Changing an antibody Fv against an XRE family transcriptional regulator

The starting design is an antibody Fv set against a helix and the following loop of an XRE family transcriptional regulator from Butyricimonas, possibly one domain of that protein. All structures and binding changes here are predictions, not measurements.

Target: MKTKVQLYTSEKAKQYRLDADMSLRYLGDCLNVSHTFIHDVEDPEKDQAYNLNHINELAKIFKCTLWDFIPEKPL

Starting design: VH: EVQLEESGGGLVTPGGSLRLSCAASGYTFSKYTSSWVRQTPEKRLEWVAFILKSGSLKSYPDTVKGRFTISRDDAKNTLYLQMSSLQSEDTAMYYCTRKEKSSLDYWGRGTTLTVSS VL: QAVVTQESALTTSPGETVTLTCRSSTGAVSDDYIRNWVQEKPDHLFTGLIGAEGTRLAGVPVRFSGSLIGGKAALTITGAQTEDEAIYFCALRHNNSKVFGGGTKLTVL

Predicted starting complex, target first:
């Protein structure tokens, strides 16, 4: 089970991926991870979560800030 | 009550330039990804560009890459499409759209671009 | 490279269930595809119906549903109504290119 913070990050990243019309495989390739990892990170019932290095790369990929993936206040 | 209103279409000769605008209202424009889609005279739909809500990431198909630039002004709730080196194949009705989870949920009524000699 | 193919026309009657399909030339459509459905009504009135995960968009009637059937994206209208007469476009993205189908003209008689 993901923590509330991990769920927040996964939801925000999924919004960006879908807005950019990126497949699981394409985003996985950008992050140098498998599409299965992306699938599992986006599944709220799985334990997989993005780490800080992934979040940094997501901000580069989507040309946004790390703050887009991290809640302002603790959850 | 989401409303998108395109403007700036017209008749242009080949090689010309034109800027389309889209005024957005009825929602928080800055929180949504926006895009342009065109419908050709043959009634085929083609995506033209999108710009993420972050404003930095822009994407284009190869058919317009290098000739078209999408941009947004969140303070004015306006989406733009700057077009240059226009060709007859660019003749179409151009729609401003809002993106929600990869889908184009709201569309404007469109503005017509005709490229002909 | 990808060609997205839809039925050119379908006819149904009020109250009937109809399914529109959307096929990719590159292979079977799977969950790895981004799949969208859009409705065009007369005078260029476009609205989105179905998002990438088969989810109805806000305000879309419950009779519309998106699914995967036999390696194709599918739009099902359960209990078609006369106002559903429209052109329905699908869009598929497999690689980095989003491609629209040619549209299906649905007639409700």
């Amino acid at each position: 089970m993901k923590t509330k913070v991990q769920l927040y990050t996964s939801e925000k990243a999924k919004q960006y991926r879908l807005d950019a019309d990126m497949s699981l495989r394409y985003l996985g390739d950008c992050l140098n991870v498998s599409h299965t990892f992306i699938h599992d990170v986006e599944d709220p019932e799985k334990d997989q979560a993005y780490n800080l290095n992934h979040i940094n790369e997501l901000a580069k990929i989507f040309k946004c800030t790390l703050w887009d993936f991290i809640p302002e206040k603790p959850l | 009550e989401v409303q998108l209103e395109e403007s700036g279409g017209g008749l242009v000769t080949p090689g010309g330039s034109l800027r389309l605008s889209c005024a957005a209202s009825g929602y928080t424009f800055s929180k949504y990804t926006s895009s342009w889609v065109r419908q050709t005279p043959e009634k085929r739909l083609e995506w033209v560009a999108f710009i993420l809500k972050s404003g930095s990431l822009k994407s284009y198909p190869d058919t317009v890459k290098g000739r078209f630039t999408i941009s947004r002004d969140d303070a004015k709730n306006t989406l733009y499409l700057q077009m240059s080196s226009l060709q007859s194949e660019d003749t179409a009705m151009y729609y401003c759209t809002r993106k929600e989870k990869s889908s184009l949920d709201y569309w404007g009524r469109g503005t017509t671009l005709t490229v002909s000699s | 490279q990808a060609v997205v193919t839809q039925e050119s026309a379908l006819t149904t009657s009020p109250g009937e269930t109809v399914t529109l399909t959307c096929r990719s030339s590159t292979g079977a459509v799977s969950d790895d595809y981004i799949r969208n459905w859009v409705q065009e009504k007369p005078d260029h009135l476009f609205t989105g119906l179905i998002g990438a995960e088969g989810t109805r968009l806000a305000g879309v009637p419950v009779r519309f549903s998106g699914s995967l059937i036999g390696g194709k994206a599918a739009l099902t209208i359960t209990g078609a109504q006369t106002e559903d007469e429209a052109i329905y476009f699908c869009a598929l993205r497999h690689n980095n290119s989003k491609v629209f189908g040619g549209g299906t003209k649905l007639t409700v008689l």

Numbering is sequential along each chain. Binder residues are marked VH or VL, and unmarked residues are the target's. CDR-H2 lies against Tyr16, Asp19 and Ala20 in the helix and reaches Phe62 and Lys63. VH Lys99 and VL Lys98 form salt bridges with Asp21 in the loop, while VL Asp32 pairs with Arg25 and VL Glu53 with Lys14. Each mutant is built on, and compared with, the best design so far.

Problem: In CDR-H2, VH Ser54 touches Cys64, and VH Leu57 rests on Phe62 and Lys63. What does VH S54D+L57Y do?

Solution: It is predicted to impair binding severely. No reliable pose emerges, so whether charge or bulk is responsible remains open.

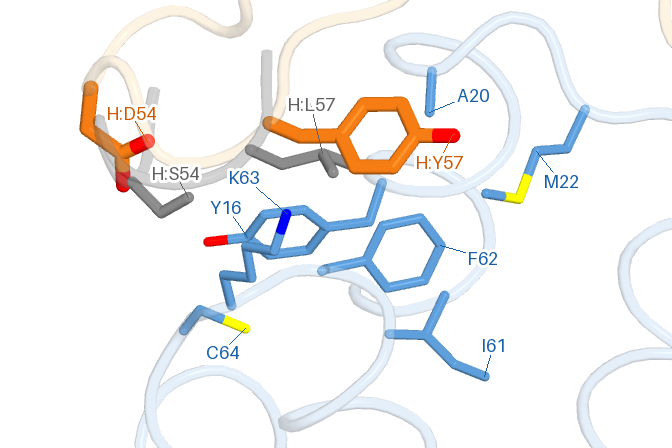
VH S54D+L57Y near Phe62, Lys63 and Cys64, with old side chains gray, new ones orange and target residues blue. Here and below, any dashes link polar atoms that lie close in one sampled model; the text goes by what most predictions agree on, which may be fewer bonds.

Problem: VH Thr33 hydrogen-bonds to Asp19, VH Leu52 contacts Tyr16, Asp19, Ala20 and Phe62, and VL Asp32 pairs with Arg25. How does VH T33R+L52M with VL D32N fare?

Solution: The mutant is predicted to be very damaging and cannot be placed with confidence. Arginine may crowd the helix, and asparagine cannot keep the salt bridge.

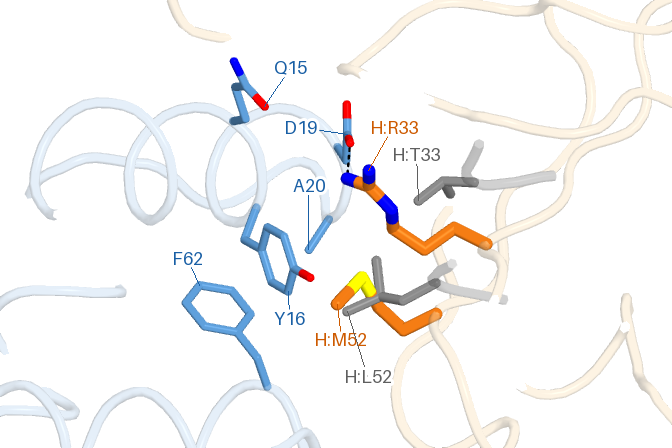
VH T33R+L52M beside Tyr16, Asp19 and Ala20.

Problem: VH Leu57 meets Phe62 and Lys63, VH Ser102 in CDR-H3 hydrogen-bonds to Asp21, and VL Asn96 in CDR-L3 touches Tyr26. What follows from VH L57V+S102F with VL N96M?

Solution: Predicted binding falls sharply, and the pose is uncertain. One possible cause is that phenylalanine lacks the hydroxyl that serves Asp21.

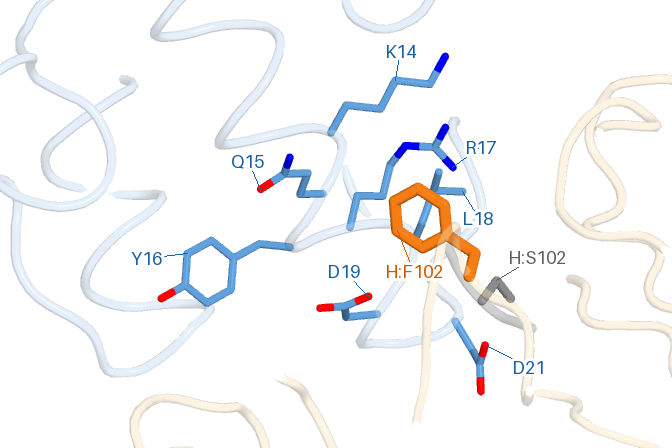
VH S102F overlaid on the earlier design's pose, near Leu18, Asp19 and Asp21.

Problem: VH Phe50 touches Ala20, VH Leu52 covers the helix, and VH Lys99 binds Asp21 and the Asp19 backbone. Does VH F50Y+L52G+K99R help?

Solution: It is predicted to impair binding. VH Arg99 keeps both interactions and VH Tyr50 bonds to the Asp19 backbone, but VH Gly52 has no lasting contact. The lost nonpolar cover is a likely cost.

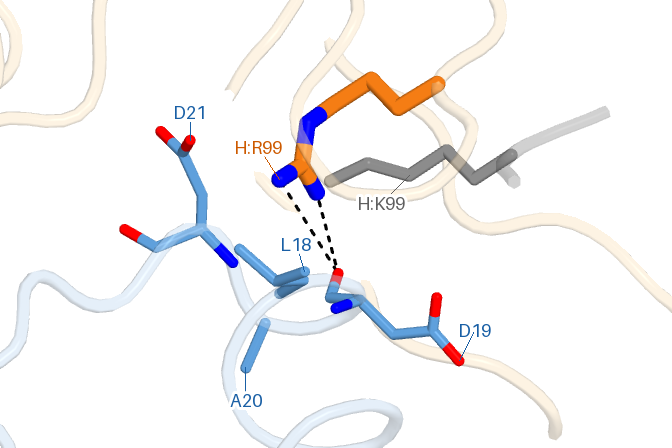
VH K99R beside Asp19 and Asp21.

Problem: With VH Leu52 against Tyr16 and Phe62, and VH Ser54 against Cys64, what does VH L52G+S54I do?

Solution: Heavy damage to binding is predicted, with no dependable pose. Isoleucine two positions along apparently cannot replace the missing leucine.

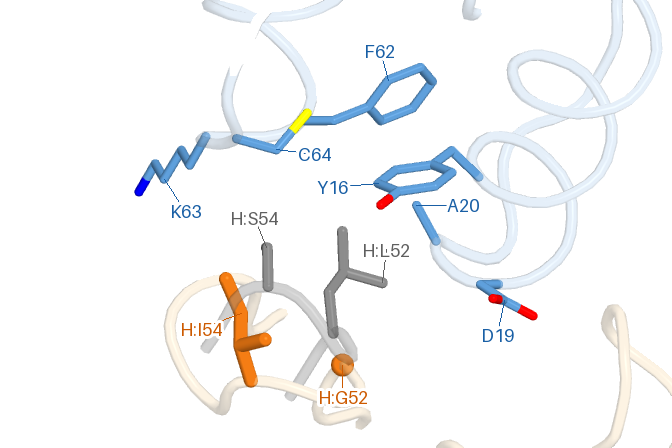
VH L52G+S54I near Tyr16, Phe62 and Cys64.

Problem: In CDR-L3, VL Arg93 bonds to the Ala20 and Asp21 backbones, VL Asn95 has no lasting contact, and VL Asn96 touches Tyr26. What about VL R93L+N95D+N96I?

Solution: This mutant is predicted to improve binding and is carried forward. VL Leu93 lies against Asp21, VL Asp95 grazes Ser23 and Arg25, and VL Ile96 has no stable partner. VH Phe50 gains contact with Asp21. With lysines already there, arginine's charge may be surplus.

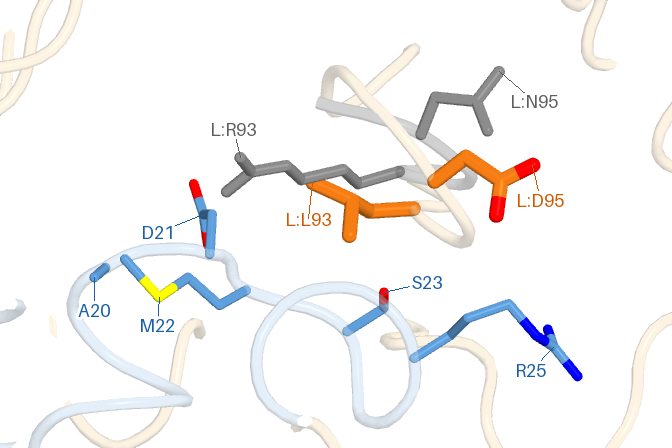
VL R93L+N95D near Asp21, Ser23 and Arg25.

Problem: VH Thr33 bonds to Asp19, while VH Lys101 touches Leu18 and bonds to Asp19 through its own backbone. How does VH T33S+K101R compare?

Solution: It is predicted to be tolerated, with about the same binding, and is not kept. Both positions retain their contacts, and VH Arg101 adds a salt bridge to Glu11. VH Leu52 loses Asp19 and Ala20, perhaps offsetting that gain.

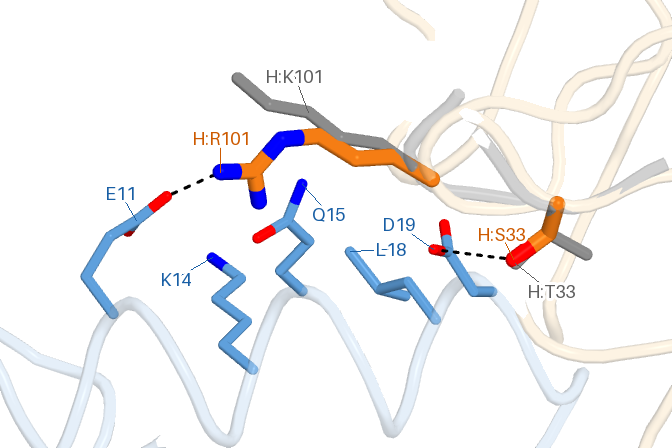
VH T33S+K101R near Glu11, Leu18 and Asp19.

Problem: VH Thr33 holds Asp19, VH Leu52 spans Tyr16, Asp19, Ala20 and Phe62, and VH Leu57 now touches Lys63. What does VH T33S+L52F+L57I do?

Solution: It is predicted to be advantageous and becomes the best design so far. VH Ser33 bonds to the Asp19 backbone, VH Phe52 covers Tyr16, Asp19 and Ala20, and VH Ile57 meets Phe62. The ring and branched chain plausibly fit this largely nonpolar patch better, though credit cannot be divided.

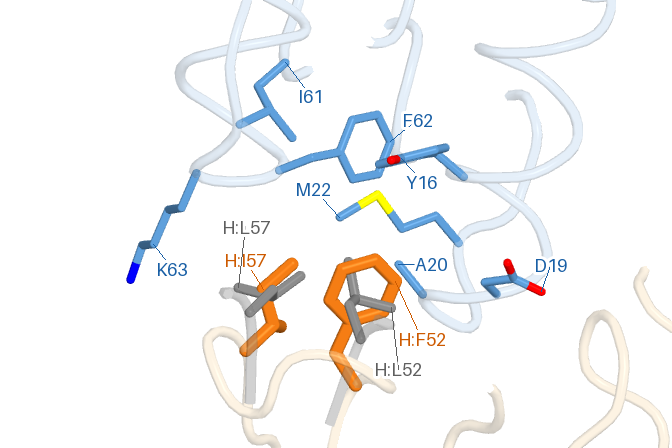
VH L52F+L57I against Tyr16, Ala20 and Phe62.

Problem: VH Glu100 in CDR-H3 has no lasting contact, and VL Leu93 touches Asp21. What comes of VH E100K with VL L93I?

Solution: Binding is predicted to improve, and both changes stay. VH Lys100 only brushes Asp19, and VL Ile93 still touches Asp21. The contacts explain little, but reversing a negative charge near these aspartates may help.

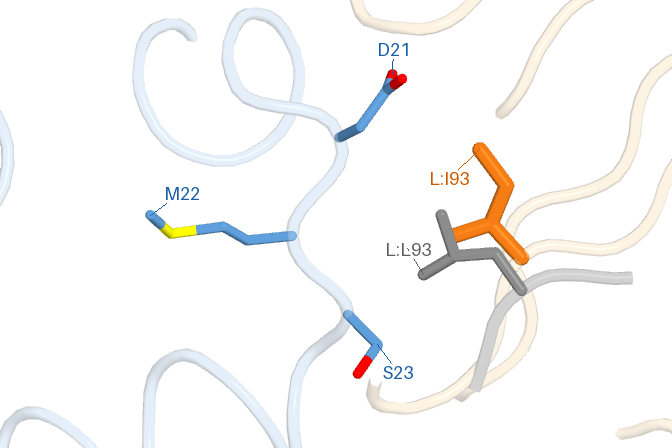
VL L93I beside Asp21, Met22 and Ser23.

Problem: VH Ser34 in CDR-H1 has no stable target contact, VH Ser54 grazes Phe62, and VL Ile93 touches Asp21. How does VH S34M+S54A with VL I93L fare?

Solution: A large loss of binding is predicted. Neither new VH residue holds the target, VL Leu93 keeps Asp21, and VH Ser102 loses a hydrogen bond to the Leu18 backbone. These small shifts hardly account for the drop.

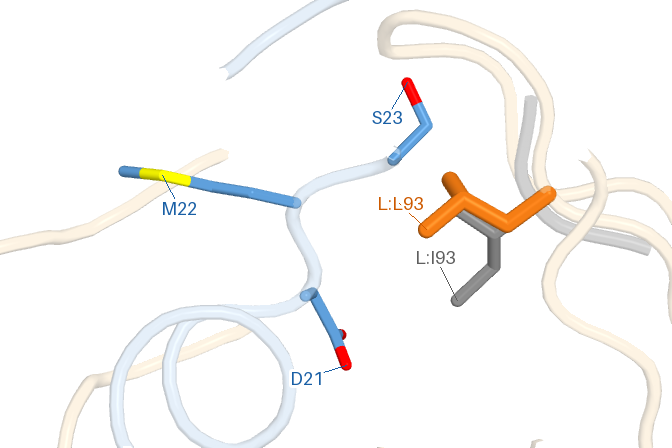
VL I93L beside Asp21, Met22 and Ser23.

Problem: VH Ile57 touches Phe62, and VH Ser102 bonds to Leu18 and Asp21. VL Asp32 in CDR-L1 pairs with Arg25 and bonds to the Leu24 and Arg25 backbones. What does VH I57V+S102Y with VL D32F do?

Solution: It is predicted to be highly damaging. VH Val57 moves to Met22, VH Tyr102 lies along the helix, and VL Phe32 meets Leu24, His35 and His39. The rings give up their predecessors' polar bonds, which their packing probably cannot repay.

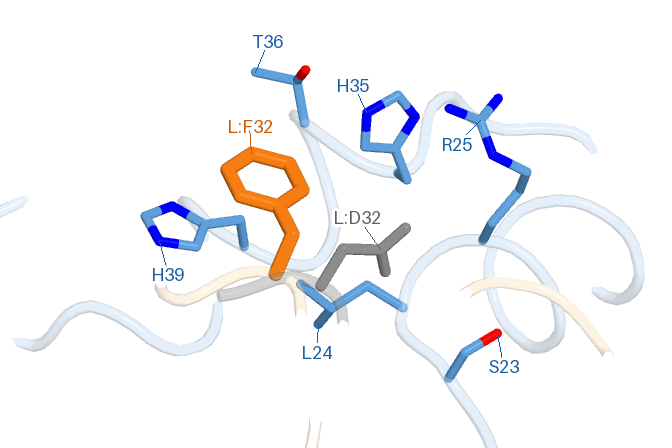
VL D32F near Leu24, Arg25, His35 and His39.

Problem: VH Phe52 now spans Tyr16, Asp19, Ala20 and Phe62, and VL Asp32 grips Leu24 and Arg25. Is VH F52Y with VL D32G useful?

Solution: The pair is predicted to impair binding greatly. VH Tyr52 loses Tyr16 and Phe62, and VL Gly32 merely skims Leu24. The hydroxyl may suit the patch poorly, but the lost salt bridge could matter as much.

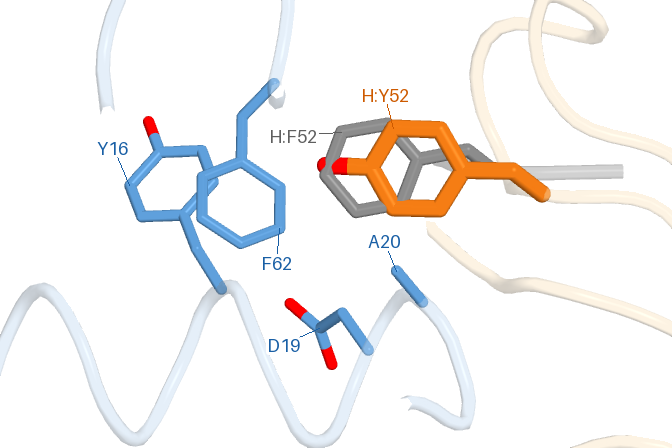
VH F52Y near Tyr16, Ala20 and Phe62.

Problem: VH Phe52 covers that same patch, VH Ser56 bonds to the Phe62 backbone and touches Lys63, and VL Ala52 in CDR-L2 grazes Leu18. What about VH F52W+S56D with VL A52I?

Solution: Predicted binding is much weaker. VH Trp52 keeps the patch and takes up a bond to Phe62, VH Asp56 touches Lys63 without a salt bridge, and VL Ile52 brushes Gln15. The pose moves and VH Lys53 loses its salt bridge to Asp19, possibly because of the added bulk.

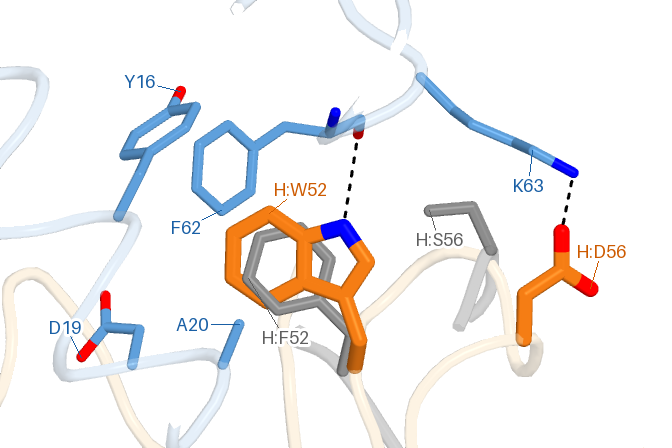
VH F52W+S56D near Tyr16, Phe62 and Lys63.

Problem: VH Phe52 reaches Tyr16 and Phe62, while VL Lys98 in CDR-L3 pairs with Asp21. What does VH F52H with VL K98L do?

Solution: This mutant is predicted to be strongly damaging. VH His52 keeps only Asp19 and Ala20, and VL Leu98 has no lasting contact. Both the lost aromatic packing and the lost charge pair may contribute.

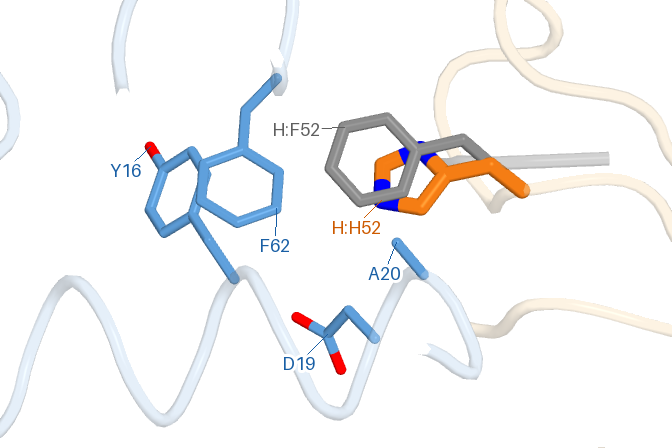
VH F52H near Tyr16, Ala20 and Phe62.

Problem: VH Ser54 lightly touches Phe62, and VL Lys98 forms a salt bridge with Asp21. How does VH S54A with VL K98R compare?

Solution: It is predicted to impair binding. VH Ala54 loses its light contact, yet VL Arg98 keeps the salt bridge, so the contacts offer no clear cause.

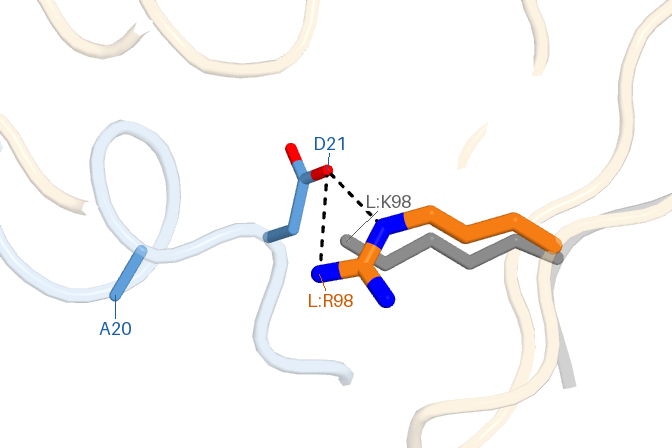
VL K98R beside Ala20 and Asp21.

Problem: VH Ser56 bonds to the Phe62 backbone, and VL Ile93 rests on Asp21. What follows from VH S56N with VL I93L?

Solution: The prediction is for weaker binding. VH Asn56 bonds through its backbone to Lys63 instead, and VL Leu93 keeps Asp21. Serine's bond may matter, or isoleucine may fit better, as both mutants that restore leucine also suggest.

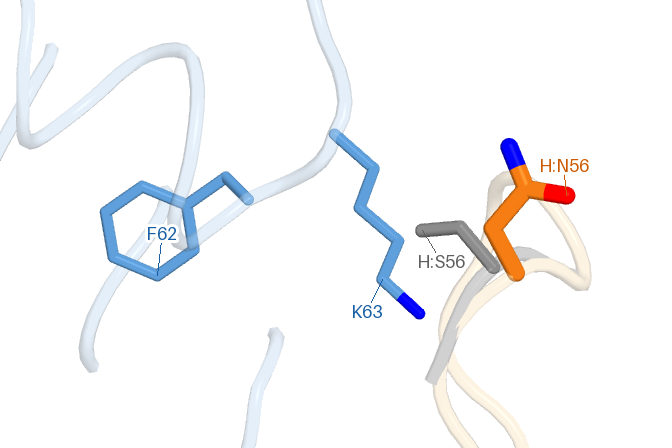
VH S56N beside Phe62 and Lys63.

Problem: VH Phe50 touches Ala20 and Asp21, VH Ile57 touches Phe62, and VL Asp32 holds Leu24 and Arg25. What does VH F50T+I57Q with VL D32Q do?

Solution: Severe impairment of binding is predicted. VH Thr50 no longer holds the target, VH Gln57 turns to the Ile61 backbone and Lys63, and VL Gln32 meets His35. Lost nonpolar packing and the missing Arg25 salt bridge probably add up.

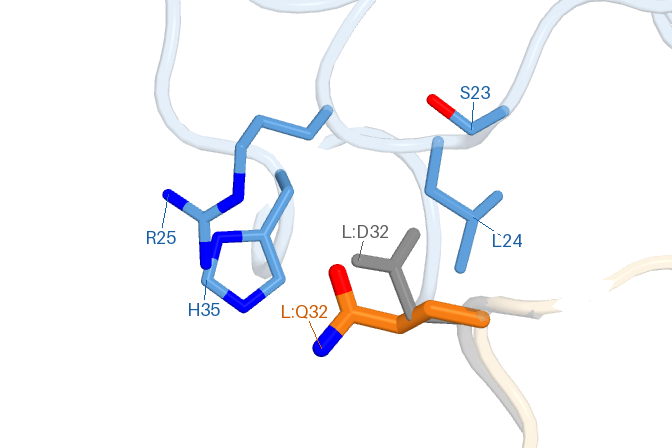
VL D32Q near Leu24, Arg25 and His35.

The best design overall carries VH T33S+L52F+L57I+E100K and VL R93I+N95D+N96I. It has a confidently modelled interface and is predicted to bind far better than the starting design.

Final design: VH: EVQLEESGGGLVTPGGSLRLSCAASGYTFSKYSSSWVRQTPEKRLEWVAFIFKSGSIKSYPDTVKGRFTISRDDAKNTLYLQMSSLQSEDTAMYYCTRKKKSSLDYWGRGTTLTVSS VL: QAVVTQESALTTSPGETVTLTCRSSTGAVSDDYIRNWVQEKPDHLFTGLIGAEGTRLAGVPVRFSGSLIGGKAALTITGAQTEDEAIYFCALIHDISKVFGGGTKLTVL

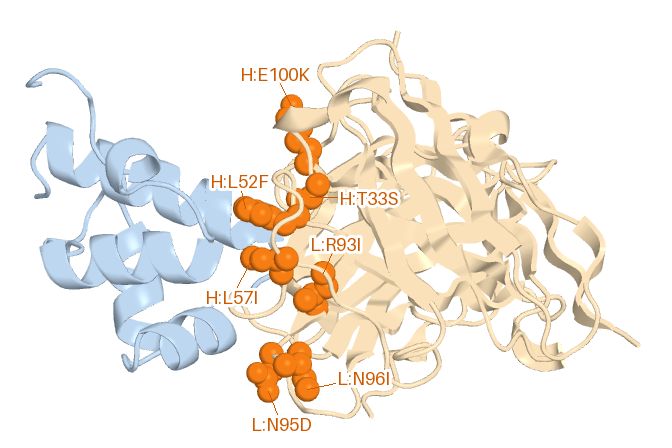
The whole final complex, with the target pale blue, the binder pale orange and side chains that differ from the start as orange spheres.

Because every mutant combines changes, preferences at single positions are inferences. The predictions favor nonpolar cover over Tyr16, Ala20 and Phe62, supplied by phenylalanine at VH 50 and 52 and isoleucine at VH 57. Around Asp19 and Asp21, they favor lysines at VH 53, VH 99 and VL 98, possibly helped by another at VH 100, with isoleucine at VL 93. They also favor small hydroxyl side chains at VH 33, 56 and 102 for hydrogen bonds, and aspartate at VL 32 for Arg25 and the neighbouring backbone.

The changes to avoid, each found only in mutants with weaker predicted binding, are glycine, methionine, tyrosine, histidine or tryptophan at VH 52, an aromatic ring at VH 102, and the tested replacements of VH Ser54, VH Ser56, VL Asp32 and VL Lys98.